Designing a nanobody against an Xcc1710-like protein

The target is an Xcc1710-like domain-containing protein from Maricaulaceae.

Target sequence: MPPRAPAYQVPPIDAFGDGGFRIGGVRHEGAIALVDGAVRAWPVGEDPKALAVSDFETFLNPDDKPDVVVLGLGAKVVHPPAAVRQAFLDAGVGLEALDTPAACRVYNILAGEARRVWAALIAV

Starting nanobody, numbered sequentially along its chain: EVQLVESGGGLVQAGGSLRLSCVASGIIFNLEGMAWYRQPPGNERDWVATIFRDFIGYADSVKGRFTVSRDNAKNTLYLQMNSLEPEDTATYYCWDILEDIWGQGTLVTVSS

A model of the two together, with the target as the first chain:
Amino acid sequence: MPPRAPAYQVPPIDAFGDGGFRIGGVRHEGAIALVDGAVRAWPVGEDPKALAVSDFETFLNPDDKPDVVVLGLGAKVVHPPAAVRQAFLDAGVGLEALDTPAACRVYNILAGEARRVWAALIAV
Amino acid sequence: EVQLVESGGGLVQAGGSLRLSCVASGIIFNLEGMAWYRQPPGNERDWVATIFRDFIGYADSVKGRFTVSRDNAKNTLYLQMNSLEPEDTATYYCWDILEDIWGQGTLVTVSS
């Protein structure tokens, strides 16, 4: 079990693996987005190199955007496509691109500290 | 492979101060994502402080008394603990969040 996360205003990621996540005690299969604590299905494939800017429309809305998105790119450390990185830069939204296990740990740390932190996570 | 070694624990009277160190050895990494946790006797491991990139956060119980910092040149994370209280008695652990690696801990005992 991962160590207890800081106190949260939103549900933490309790577990990951076997193609999904447990958030606030509830199991979710496949890739997910976390938007102000709400879990949404994120309809992307498992290949992080196939991600396109259009997969991130929710995160880059100028009318309602987070301070930072924690991006989990699967089992290994990889880079997101350059166009995705540029889109986040252009929108003024921080991007923390990590392997999914690290992304879950970082999300739990940052989300507990009153920053507006969202997540986009490919399942492992 | 990174190894983390905490030091600086000991016995101190209430109101006193200690500075804990966590030295990363082996392959040198930046200390961009680190945390301090503590485990009071007979209790679970509780969060104390986090330093991640430009973000620094503290548990409410230690705000204003504890300060986390790092010295990347020495591969060392610090926890400055002031105005210590008996309730701060615990084994203190450092954690590399990105690598998911823990140190073995250093005991702090605060006597009245």

Every structure and every effect on binding described here comes from computation, not from an experiment.

The first trial changes the binder's CDR3 loop: I to W at position 97 and D to Q at position 100. I97 rests against target R105, V106 and I109, with a backbone hydrogen bond to R105, while D100 forms a salt bridge with R105. Which is predicted to bind more tightly, the variant or the starting design, our baseline? Result: the baseline, by far. The variant has no reliable pose. Tryptophan may be too bulky for this helix surface, and glutamine gives up the charge pairing.

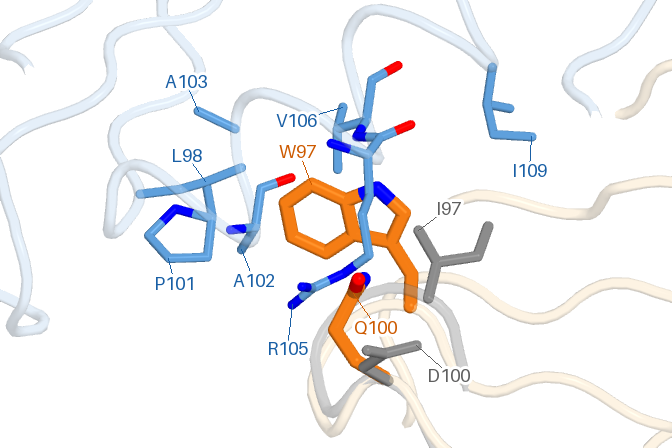
I to W at 97 and D to Q at 100, overlaid on the baseline pose near target R105, V106 and I109, with old side chains gray, new ones orange and target residues blue. In every panel, a dashed line is a polar contact in that particular model; the discussion ignores those that don't recur across predictions.

Next come R to A at position 53, in CDR2, and I to Y at position 97. Binder R53 forms a salt bridge with target E96, and I97 lies on the helix. Keep or toss, going by predicted binding? Result: toss; it worsens greatly. Again the pose is uncertain. Both aromatics tried at 97 fare poorly, suggesting limited room, though the missing salt bridge could also be responsible.

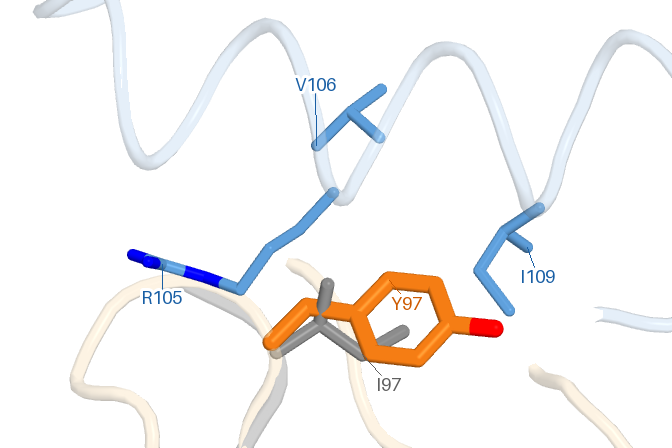
I to Y at 97, overlaid on the baseline pose beside target R105, V106 and I109.

Now take F to Y at position 55 and L to I at position 98. Binder F55 contacts target L110 and E113. Binder L98 touches the target's own L98 and hydrogen-bonds through its backbone to R105. Does this pair weaken the modelled interaction? Result: no, it tightens, and the variant becomes the baseline. Y55 contacts target E96, L110 and R115, while I98 keeps the backbone bond and settles against A102. A ring with a polar tip plausibly suits a leucine flanked by charges, though either change could supply the gain.

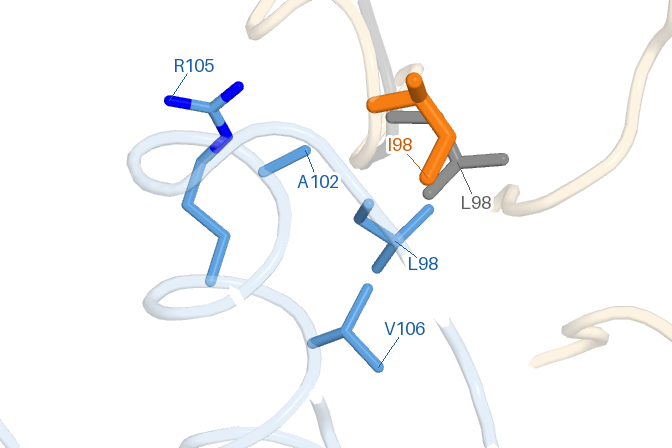
L to I at 98, with target L98, A102, R105 and V106.

The next trial is F to L at position 52 and Y to I at position 55. In CDR2, F52 covers target E96, V106 and L110, and Y55 spans E96, L110 and R115. For predicted binding, is this an upgrade or a downgrade? Result: a large downgrade. Both replacements still reach L110, but neither touches E96. Smaller aliphatic side chains probably cannot span this patch as the rings do.

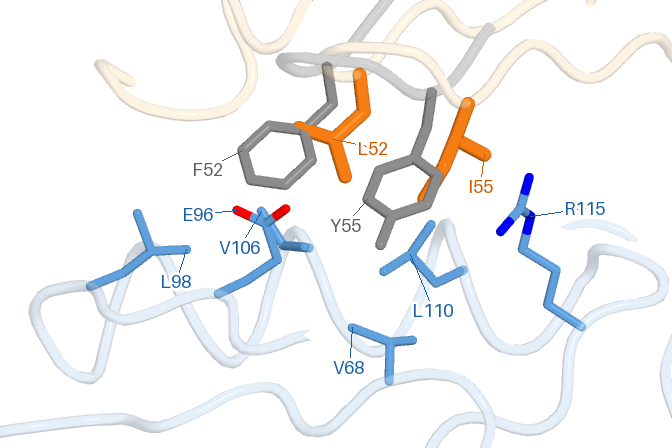
F to L at 52 and Y to I at 55, with target E96, V106, L110 and R115.

Consider D to K at position 54 and E to R at position 99. Binder D54 has no steady target contact, and E99 only grazes target R105. Which should bind more tightly, variant or baseline? Result: the variant, by a wide predicted margin, so both changes carry forward. K54 merely brushes target E96, and R99 brushes R105, so their contacts do not explain the gain. Removing a negative charge near E96 might help, as might a subtle shift in the loops.

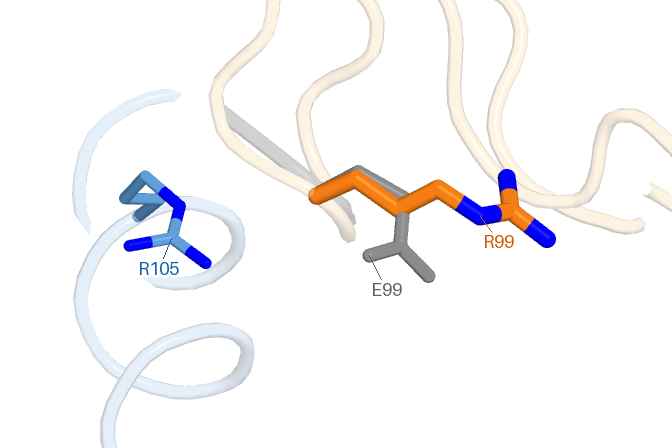
E to R at 99, beside target R105.

Back in CDR3, we have I to V at position 98 and D to E at position 100. I98 touches target A102, and D100 now rests against R105 without a salt bridge. Keep or toss? Result: toss; predicted binding is much worse. V98 retains the backbone bond to R105 but loses A102, perhaps because it is one carbon shorter. E100 gains a salt bridge to R105, a reminder that an added charge pair does not guarantee a better design.

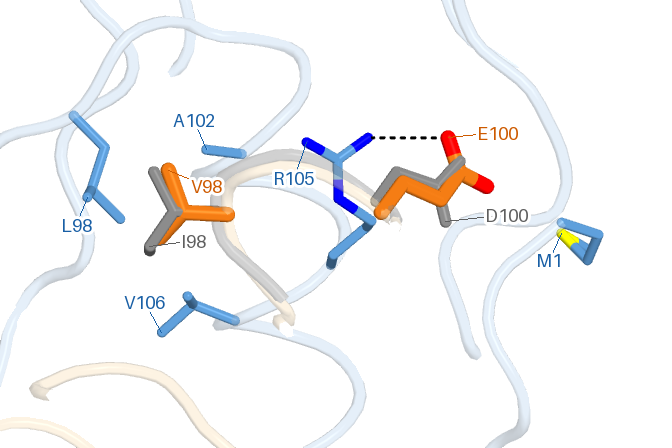
I to V at 98 and D to E at 100, with target A102 and R105.

Two starting residues return with Y to F at position 55 and I to L at position 98. In the current baseline, Y55 hydrogen-bonds to target E96, and I98 sits against A102. Does the reversal weaken the computed interaction? Result: yes, greatly. F55 keeps L110 and R115 but has no hydroxyl for E96, and binder L98 trades A102 for target L98. Binder R53 also loses a hydrogen bond to the backbone of target A97. The Y55 and I98 pair thus wins with or without K54 and R99.

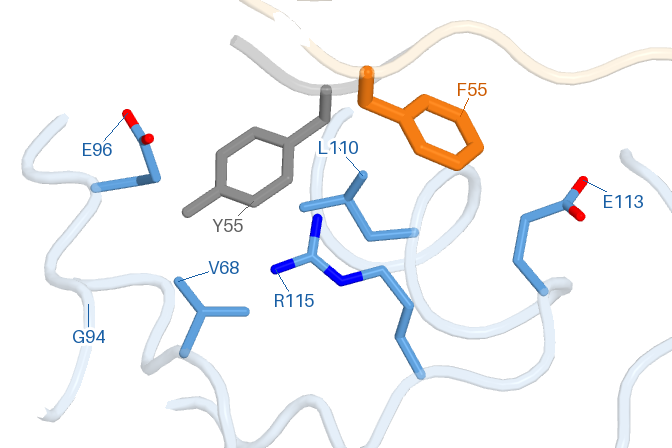
Y to F at 55, with target E96, L110 and R115.

Next are Y to R at position 55 and I to P at position 56. Y55 lies across target E96, L110 and R115, while I56 only skims E113 and R115. Upgrade or downgrade? Result: a steep predicted downgrade. R55 loses E96 and L110 and brings its positive charge close to target R115, which is likely repulsive. P56 makes no steady contact and may distort the loop.

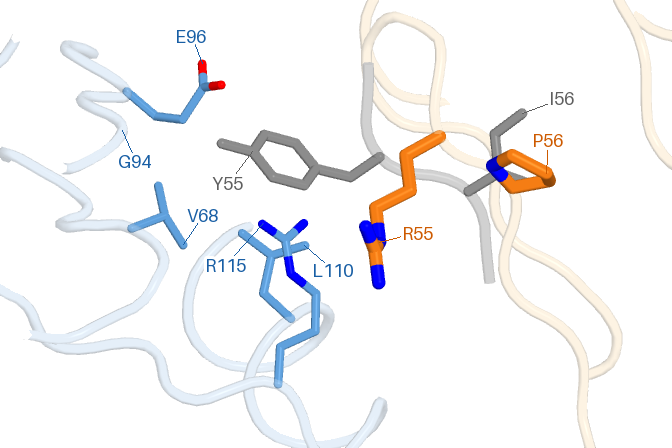
Y to R at 55 and I to P at 56, with target E96, L110 and R115.

Then come F to Y at position 52 and Y to T at position 55. Binder F52 now contacts target E96, L98, V106 and L110, with Y55 bonded to E96 alongside. Which is expected to bind more tightly? Result: the baseline, by a long way. Y52 hydrogen-bonds to E96 and T55 to R115, but the first loses target L98 and the second loses L110. The new polar bonds seem a poor trade for hydrophobic coverage.

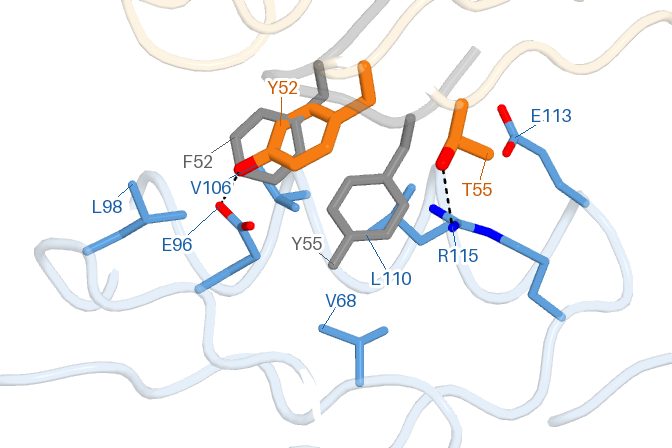
F to Y at 52 and Y to T at 55, with target E96, L98, L110 and R115.

Another CDR2 trial makes Y to N at position 55 and G to S at position 57. Y55 covers target L110 between E96 and R115, and G57 has only a glancing contact with E113. Keep or toss? Result: toss; modelled binding falls sharply. N55 just grazes E113 and R115, while S57 adds no contact. Asparagine is probably too short and polar to replace the ring.

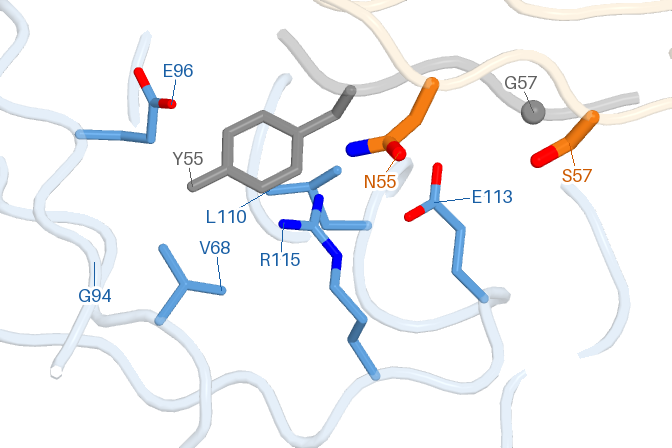
Y to N at 55 and G to S at 57, with target E96, L110, E113 and R115.

This trial pairs F to L at position 52 with I to L at position 98. Binder F52 reaches target E96, L98, V106 and L110, and I98 meets A102. Is the interaction predicted to weaken? Result: yes, considerably. L52 holds only V106, binder L98 again swaps A102 for target L98, and Y55 loses its bond to E96. Both positions stay hydrophobic, so shape appears to matter too.

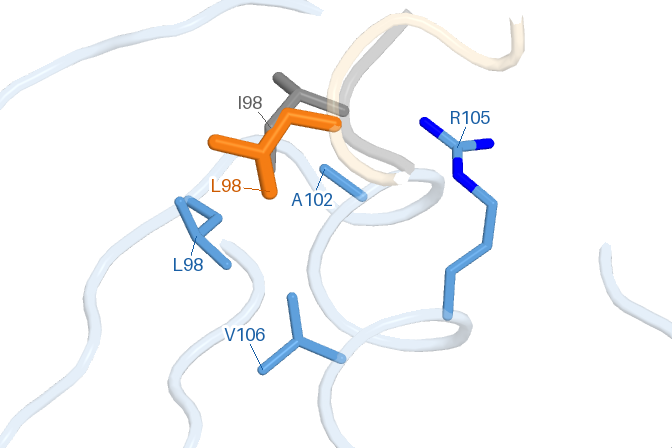
I to L at 98, with target L98, A102, R105 and V106.

Now try T to N at position 50 and F to R at position 52. Binder T50 leans on target I109, and F52 lies over the largely nonpolar patch around V106 and L110. Upgrade or downgrade? Result: a major predicted downgrade, with no dependable pose. Burying an amide and a charge against these hydrophobic residues would probably be costly, even with target E96 nearby.

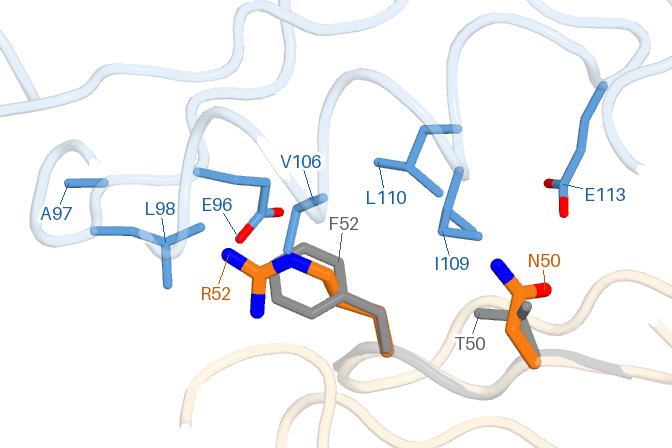
T to N at 50 and F to R at 52, overlaid on the baseline pose near target E96, V106, I109 and L110.

In CDR3, the next changes are I to L at position 97 and I to A at position 98. I97 touches target R105 and V106, I98 touches A102, and both backbones hydrogen-bond to R105. Which design should bind more tightly? Result: the baseline is far ahead in the prediction, and the variant cannot be placed with confidence. Isoleucine branches close to the backbone, which may help hold this loop against the helix, and alanine offers much less surface.

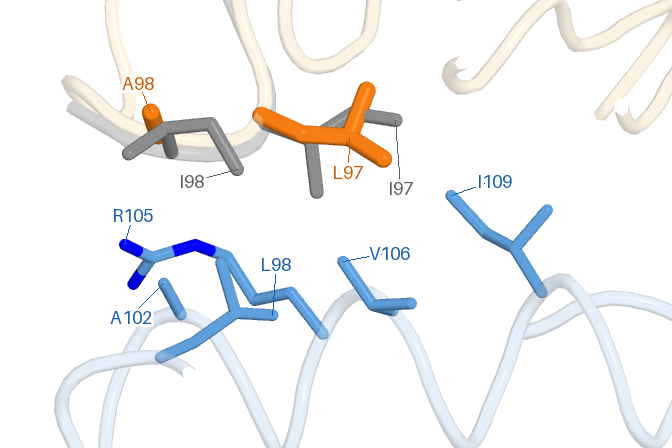
I to L at 97 and I to A at 98, with target A102, R105 and V106.

Next, F to L at position 52 is combined with Y to R at position 55. The two binder rings share target E96 and L110. Keep or toss? Result: toss; computed binding is far worse. The pose shifts, with L52 touching E96 and V106, and R55 touching V68 near the like-charged R115. Neither covers L110, which, together with repulsion, may explain the drop.

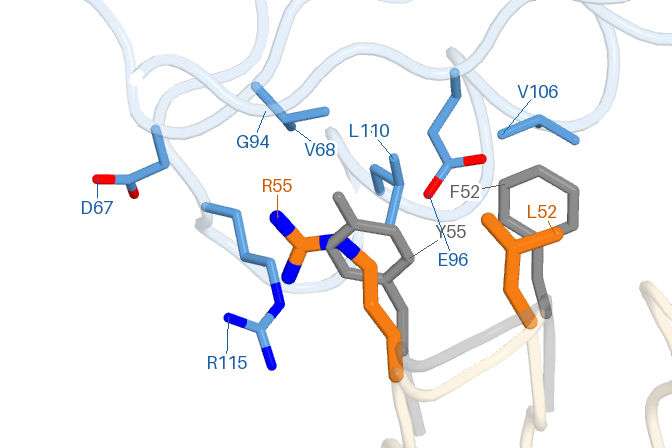
F to L at 52 and Y to R at 55, with target V68, E96, L110 and R115.

Take R to A at position 53 with I to V at position 98. Binder R53 makes a salt bridge to target E96 and a hydrogen bond to the A97 backbone, while I98 contacts A102. Does the modelled interaction weaken? Result: yes, by a lot. A53 makes neither bond, V98 touches target L98 instead of A102, and Y55 also loses its bond to E96. Arginine may organize this polar cluster, although its effect is not isolated here.

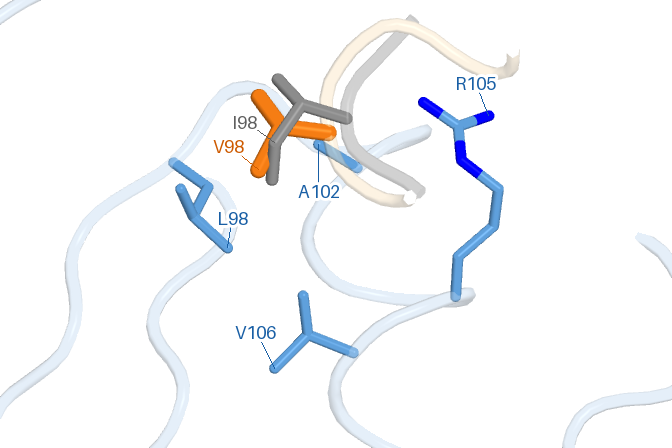
I to V at 98, with target L98, A102, R105 and V106.

Then we have T to V at position 50 and D to G at position 100. Binder T50 contacts target I109, and D100 lies against R105. Upgrade or downgrade? Result: a large predicted downgrade. V50, similar in shape to threonine, keeps I109, whereas G100 scarcely meets R105. Glycine may cost both contact and loop rigidity, but the missing threonine hydroxyl could matter too.

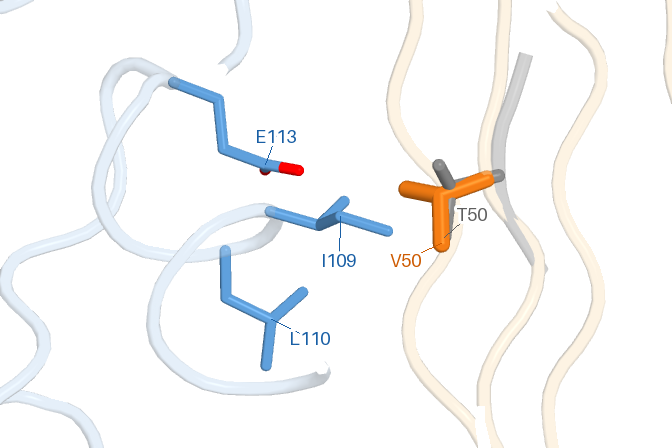
T to V at 50, with target I109, L110 and E113.

Consider F to E at position 52 and Y to N at position 55. Together, the binder's rings cover target E96, L98, V106, L110 and R115. Which is predicted to bind more tightly? Result: the baseline, by far, and the variant's pose is unresolved. Glutamate would put a negative charge on a hydrophobic patch beside E96, and asparagine would likely leave L110 exposed.

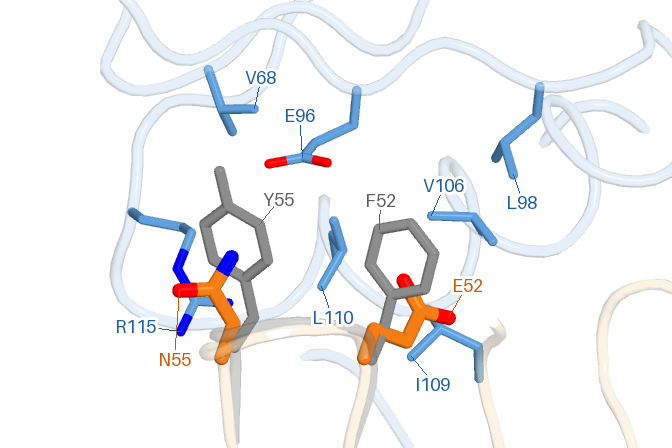
F to E at 52 and Y to N at 55, overlaid on the baseline pose near target E96, V106, L110 and R115.

The best design overall carries four changes: D to K at position 54, F to Y at position 55, L to I at position 98 and E to R at position 99. It has a confidently modelled interface and is predicted to bind far better than the start.

Final sequence: EVQLVESGGGLVQAGGSLRLSCVASGIIFNLEGMAWYRQPPGNERDWVATIFRKYIGYADSVKGRFTVSRDNAKNTLYLQMNSLEPEDTATYYCWDIIRDIWGQGTLVTVSS

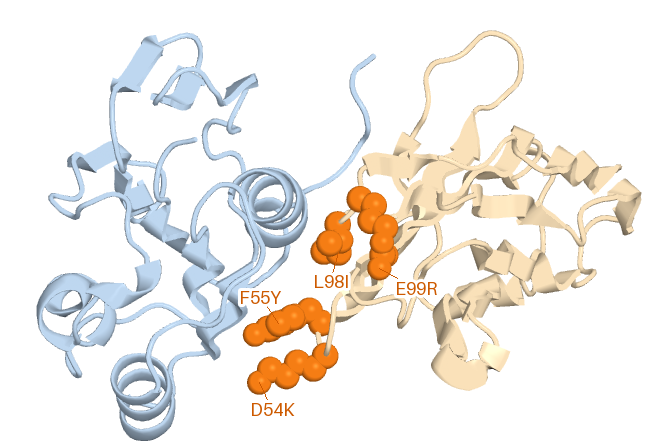
The final complex, with the target pale blue, the binder pale orange and the changed side chains as orange spheres.

So what does this target want? Changes always came in pairs, so single-position preferences are inferences. In CDR2, the predictions favor phenylalanine at 52 over target L98, V106 and L110, arginine at 53 to pair with E96, and tyrosine at 55 to cover L110 while hydrogen-bonding to E96. In CDR3, they favor isoleucines at 97 and 98, bonded through their backbones to target R105 and touching V106 and A102 respectively, with aspartate at 100 beside R105. Binder T50 and W95 cover target I109, and framework residues Y37 and W47 meet the target's N-terminal tail. At the edge of the interface, K54 and R99 together are favored over the original acidic pair, for reasons that remain unclear.

The predictions argue against losing the rings at 52 and 55, placing a charge at 52, setting arginine at 55 next to target R115, or putting aromatics at 97. Even conservative swaps at 98 appear only in poorer designs, and new hydrogen bonds or salt bridges do not rescue variants that give up the close hydrophobic fit.